# Interface mutations in a minibinder against a Streptomyces LexA family protein

A tyrosine projecting from a helix, with a histidine beside it, marks the site addressed on the target, a LexA family protein from Streptomyces. All structures and effects on binding described here were computed, not measured.

Target sequence: MRQNSNKISTGVTANHRVEYLTSRQEEILRYIRLAITDQGDAPTVAEIAEQVGLRPSSVHYQLCELETKGAIVRAPGRARGIRLT

Starting minibinder, 93 residues: SEEDEEELEEFARRLARAFLKYLKKKGIKEPTFEELKKVFLKFSPKFAKKEKNPVVLEALGRLIKNFGPWFYIFLKYLLEEVLEEVKAEEKNQ

In the starting model, binder Leu8 (helix 1), Leu63 (helix 3) and Phe74 (helix 4) converged on that tyrosine, target Tyr61. Each candidate carried binder mutations and was compared with the template, the best design up to that point.

## 1. Phe74Asp + Tyr77Asp

Phe74Asp + Tyr77Asp was predicted to be strongly deleterious. Both helix 4 rings had rested against target Ser57 and His60, with Phe74 also reaching target Tyr61 and Tyr77 target Pro56. The candidate could not be placed reliably, probably because short carboxylates cover little surface and are costly to bury.

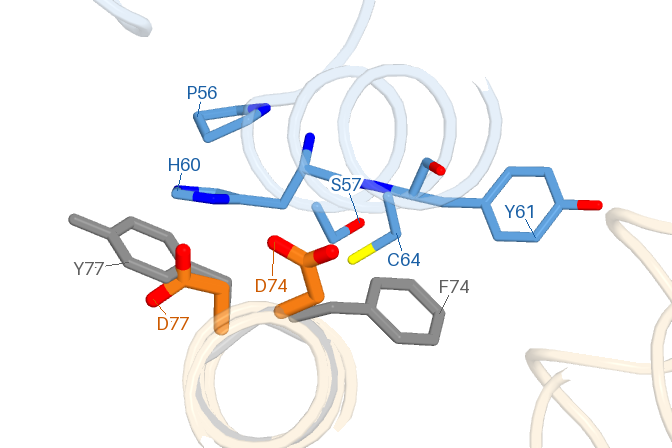
Phe74Asp + Tyr77Asp laid onto the template pose, with old side chains gray, new ones orange, and target Pro56, Ser57, His60 and Tyr61 blue. Throughout, dashed lines are the polar contacts of just the one model drawn; the text follows the consensus of the predictions, so the two can differ.

## 2. Arg13Lys + Glu81Asp

Arg13Lys + Glu81Asp had a large deleterious predicted effect, leaving no dependable binding mode. Arg13, in helix 1, had sat near the like charge of target Arg55, while Glu81, in helix 4, had hydrogen-bonded to both the backbone and side chain of target Ser57. Aspartate keeps the charge but may be too short to make those bonds.

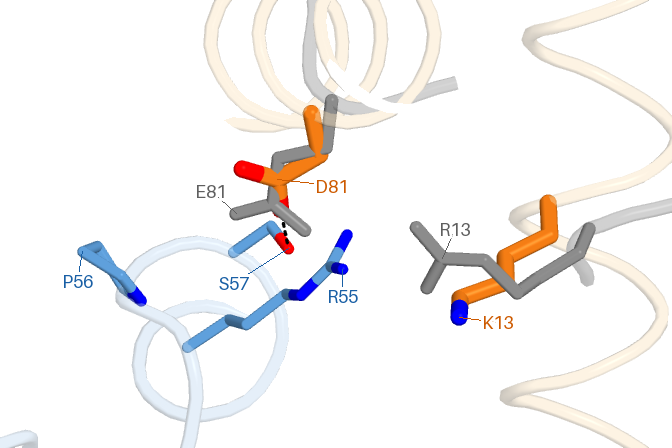
Arg13Lys + Glu81Asp near target Arg55, Pro56 and Ser57.

## 3. Leu63Phe + Trp70Ser + Tyr77Gly

Leu63Phe + Trp70Ser + Tyr77Gly was predicted to be strongly beneficial and became the template. In helix 3, Phe63 kept the contact with target Tyr61 and extended to target Cys64 and Glu65. In helix 4, Ser70 exchanged tryptophan's packing along target Arg74, Ala75 and Pro76 for a hydrogen bond to target Glu67, and Gly77 only grazed target Ser57.

Binder Phe71 also settled against target Cys64, and binder Arg13 against target Arg55. Removing two bulky rings may have let helix 4 seat better, although no single mutation can be credited.

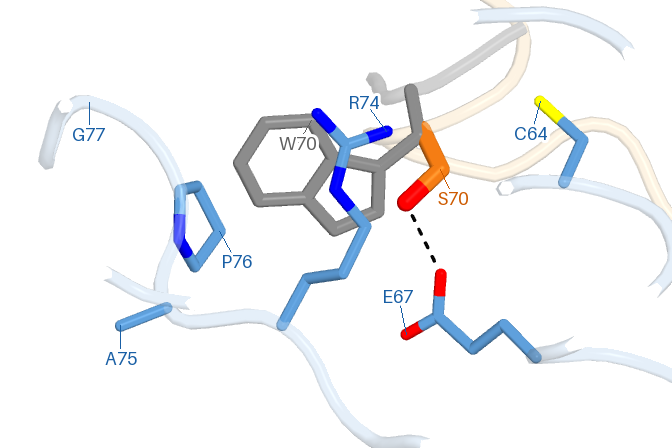
Trp70Ser with target Glu67, Arg74, Ala75 and Pro76.

## 4. Ser70Thr + Leu78Ala

For Ser70Thr + Leu78Ala, the prediction was severely deleterious. In helix 4 of the template, Ser70 bonded to target Glu67 and Leu78 lay against target Ser57; the candidate's placement was uncertain. Threonine retains a hydroxyl, but its added methyl may have crowded the site, while alanine offers less packing surface than leucine.

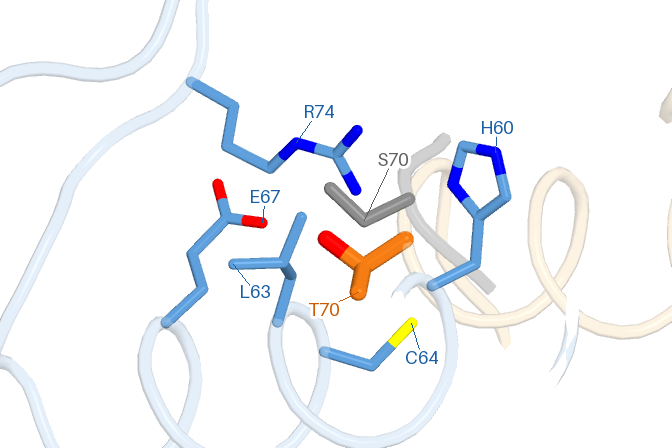
Ser70Thr laid onto the template pose, beside target His60, Cys64, Glu67 and Arg74.

## 5. Arg62Asp + Ser70Trp

Arg62Asp + Ser70Trp was predicted to be highly deleterious and gave no credible complex. Arg62, in helix 3, had formed a salt bridge with target Glu65, which aspartate would be expected to repel. Restoring tryptophan also removed the hydroxyl that bonded to target Glu67, so either mutation could have contributed.

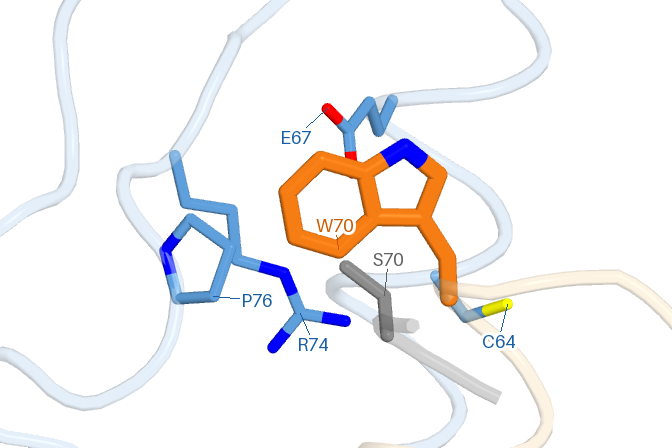
Ser70Trp among target Cys64, Glu67, Arg74 and Pro76.

## 6. Phe63Trp + Glu85Asp

With Phe63Trp + Glu85Asp, the computed effect was strongly deleterious. Trp63 still met target Tyr61 but no longer target Cys64 or Glu65, and binder Leu8 lost its hold on that tyrosine. In helix 4, Asp85 preserved the salt bridge to target Arg55, and binder Glu81 gained one. With the charge pairing intact, a poor fit of the larger indole seemed the likelier cause.

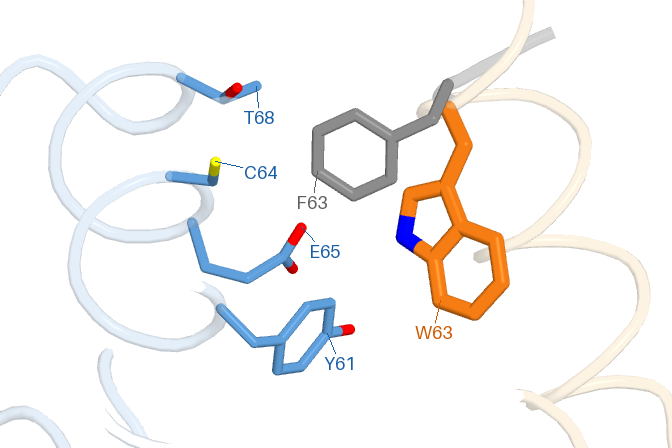
Phe63Trp with target Tyr61, Cys64, Glu65 and Thr68.

## 7. Glu9Lys + Arg62Met + Phe71Ile

The combination Glu9Lys + Arg62Met + Phe71Ile was predicted to be severely deleterious. Met62 leaned on target Thr68 but could not replace the salt bridge to target Glu65. In helix 1, Glu9 had brushed target Arg55 and Ser58, whereas Lys9 made no lasting contact and binder Arg13 stopped packing against that arginine. Ile71 still touched target Cys64. Poorer charge complementarity was a plausible explanation.

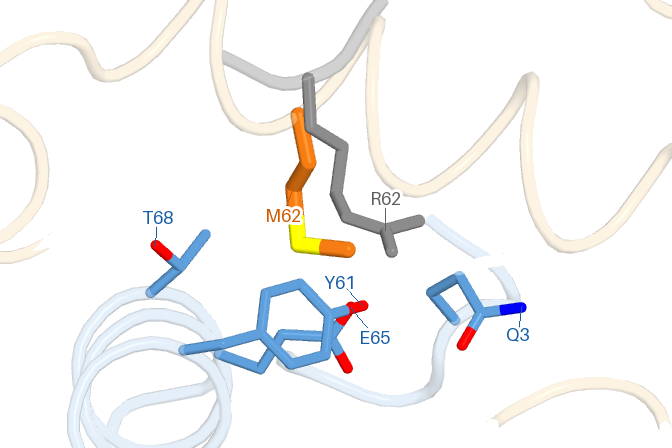
Arg62Met near target Tyr61, Glu65 and Thr68.

## 8. Arg62Lys + Phe74Asn

Arg62Lys + Phe74Asn came out as highly deleterious in the prediction, with no well-defined pose. Lysine could in principle still pair with target Glu65. Small, polar asparagine, however, was unlikely to replace a phenyl ring fitted among target Ser57, His60 and Tyr61.

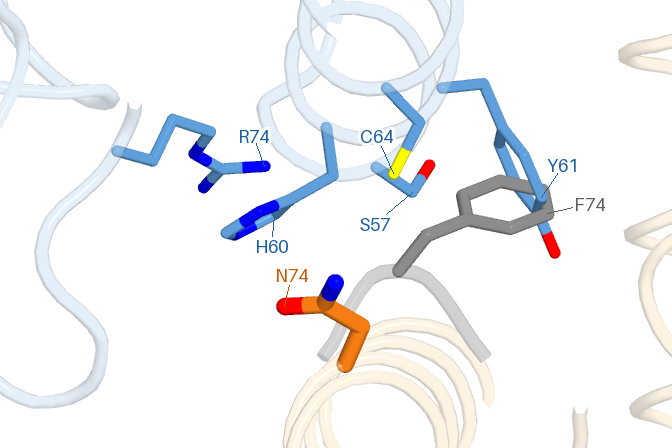
Phe74Asn with target Ser57, His60 and Tyr61.

## 9. Glu9Ser + Arg62Ile + Glu81Tyr

Together, Glu9Ser + Arg62Ile + Glu81Tyr were predicted to be strongly deleterious. The binder's position was unresolved, so only the old contacts could be interpreted. The mutations removed an acid near target Arg55, the salt-bridge partner of target Glu65 and the carboxylate bonded to target Ser57, presumably weakening polar anchoring on three helices at once.

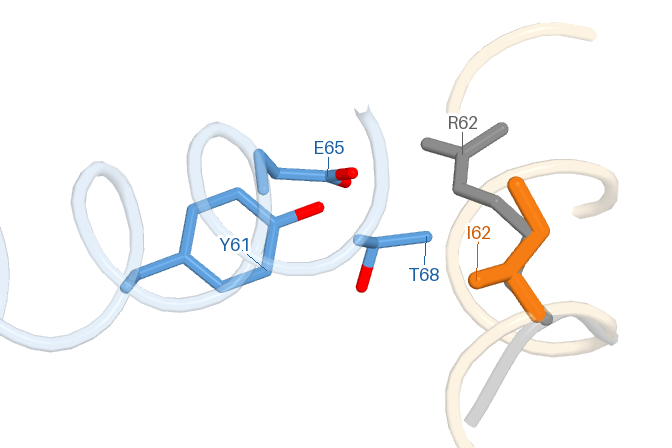
Arg62Ile laid onto the template pose, near target Tyr61, Glu65 and Thr68.

## 10. Leu8Phe + Ala59Met + Ser70Lys

Leu8Phe + Ala59Met + Ser70Lys carried a large deleterious predicted effect and yielded no trustworthy pose. Leu8 had packed against target Tyr61, and Ala59, in helix 3, had skimmed target Tyr61 and Glu65. Although lysine might pair with target Glu67, all three side chains grew, and crowding may have outweighed any attraction.

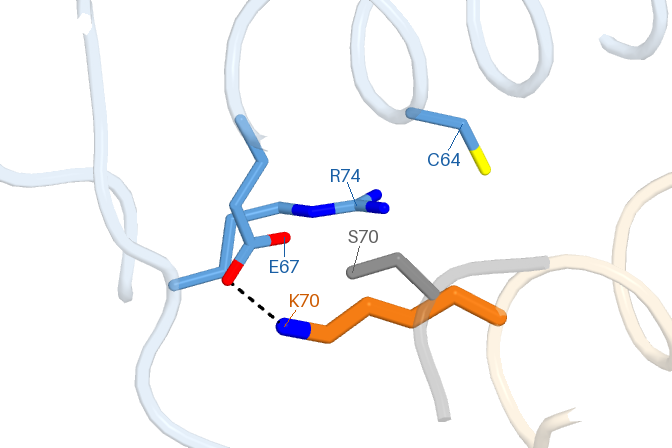
Ser70Lys beside target Cys64, Glu67 and Arg74.

## 11. Ala12Gln + Phe71Thr

Ala12Gln + Phe71Thr was predicted to be beneficial, and both mutations were carried forward. Gln12, in helix 1, just reached target Tyr61, where alanine had made no steady contact. Thr71 touched target Cys64 more lightly than phenylalanine had. Binder Arg62 gained packing against target Thr68 but approached the like charge of target Lys69, and binder Arg13 lost its packing against target Arg55. These mixed changes did not explain the gain.

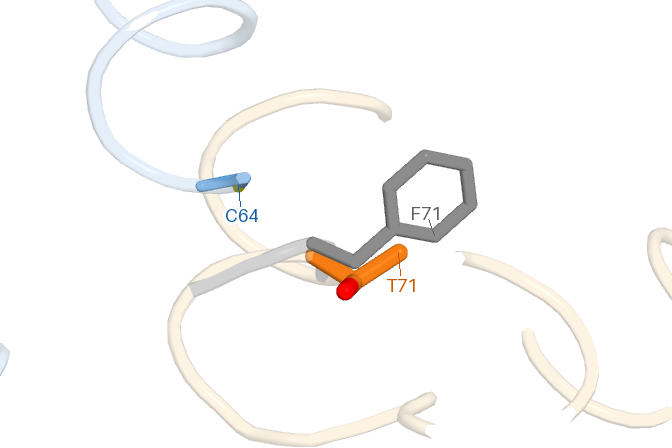
Phe71Thr next to target Cys64.

## 12. Ile73Leu + Phe74Tyr

The helix 4 pair Ile73Leu + Phe74Tyr was predicted to be severely deleterious. Ile73 had lain against target His60 and Pro76, whereas Leu73 only grazed target His60 and Arg74. Tyr74 kept phenylalanine's partners, and binder Arg62 left target Thr68. Looser packing at position 73, or the cost of burying a hydroxyl at 74, could have been responsible.

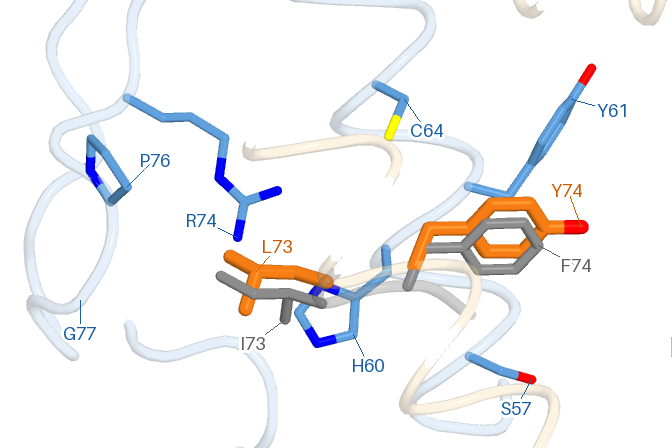
Ile73Leu + Phe74Tyr with target Ser57, His60, Tyr61, Arg74 and Pro76.

## 13. Phe63Leu + Gly77Val

For Phe63Leu + Gly77Val, the predicted effect was beneficial, making this candidate the template. Val77 packed against target Pro56, Ser57 and His60, a patch that glycine had left largely uncovered. Valine thus met the original tyrosine's partners with much less bulk. That may have offset the shorter reach of Leu63, which kept target Tyr61 but gave up target Cys64 and Glu65. Binder Arg62 no longer lay against target Thr68.

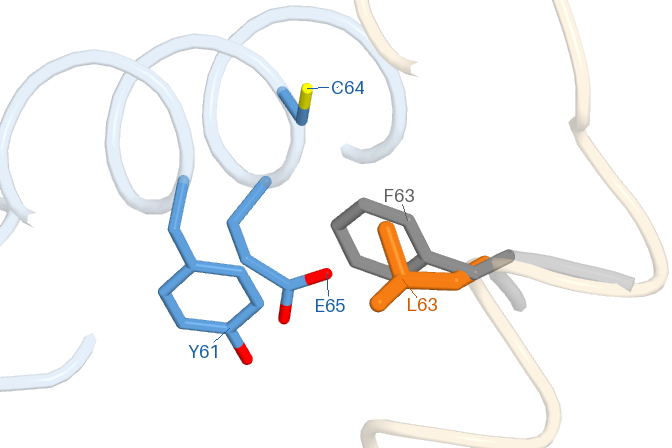
Phe63Leu beside target Tyr61, Cys64 and Glu65.

## 14. Asn66Leu + Ile73Phe

Asn66Leu + Ile73Phe was predicted to be deleterious. In helix 3, Leu66 turned a glancing contact with target Thr68 into real packing. Phe73 retained target Pro76 and added target Gly77, but lost target His60. This shift toward the target's loop suggested that the histidine contact mattered more than the surface gained.

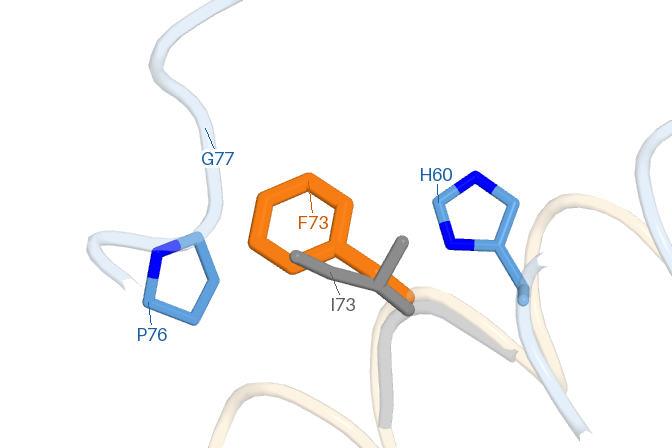
Ile73Phe with target His60, Pro76 and Gly77.

## 15. Glu5Asp + Arg13Lys

In helix 1, Glu5Asp + Arg13Lys was predicted to be roughly neutral and was not retained. Glu5 had made a salt bridge to target Arg24 and a hydrogen bond to target Gln62; Asp5 scarcely reached the arginine. Lys13 stayed near target Arg55 without packing against it. Binder Ser70 gained a hydrogen bond to target Arg74, while binder Pro69 and Ile73 left target Pro76. The tolerance of Lys13 here pointed to Glu81Asp as the likelier liability in candidate 2.

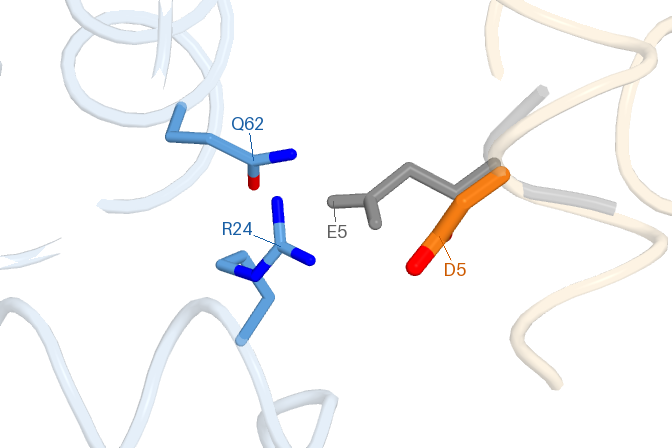
Glu5Asp near target Arg24 and Gln62.

## 16. Arg14Lys + Thr32Ser + Lys87Glu

Arg14Lys + Thr32Ser + Lys87Glu had an essentially neutral predicted effect, and the template stood. These positions, in helix 1, a loop and helix 4 respectively, made no persistent contact with the target before or after mutation.

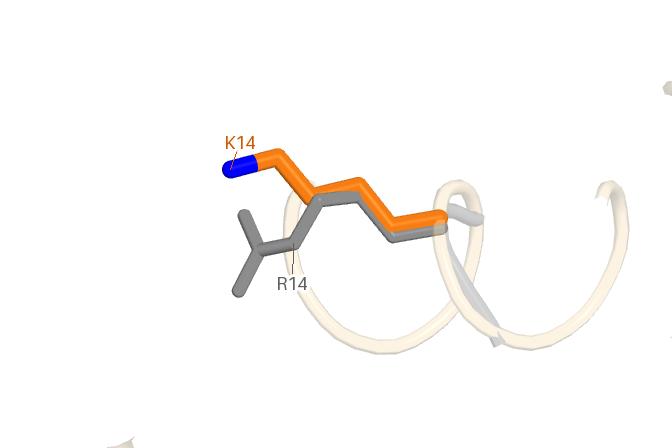
Arg14Lys, with no target residue close enough to be drawn.

## Final design and preferences of the site

Candidate 13 was the best design overall, predicted to be far better than the start, with a confidently modelled interface. Its net mutations were Ala12Gln + Trp70Ser + Phe71Thr + Tyr77Val.

Final sequence: SEEDEEELEEFQRRLARAFLKYLKKKGIKEPTFEELKKVFLKFSPKFAKKEKNPVVLEALGRLIKNFGPSTYIFLKVLLEEVLEEVKAEEKNQ

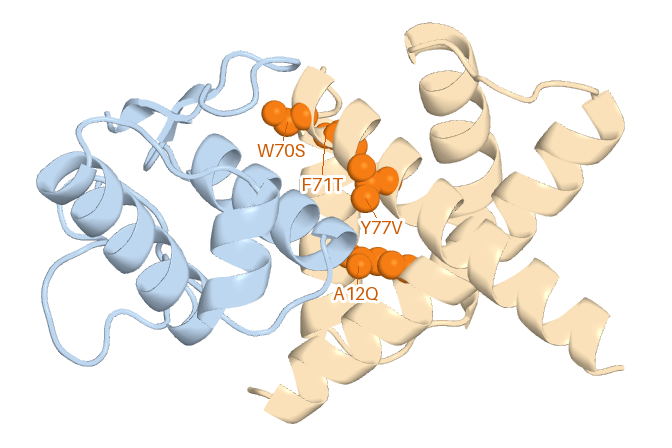
The final complex, with the target pale blue, the binder pale orange and side chains differing from the start as orange spheres.

Because mutations were always combined, preferences at single positions remain inferences. The predictions favored a closely fitted nonpolar center: binder Leu8, Leu63 and Phe74 around target Tyr61, binder Ile73 and Val77 against target His60, and binder Leu78 against target Ser57. Phenylalanine was also accommodated at binder position 63, and small polar residues suited 70 and 71.

Around this center, they favored binder Ser70 bonded to target Glu67, binder Arg62 paired with target Glu65, binder Glu81 reaching target Ser57, and an acid at binder position 85 facing target Arg55. On the binder, they argued against polar replacements for Phe74, loss of Arg62, shortening of Glu81, reshaping of Ile73, tryptophan at 63 and anything larger than serine at 70.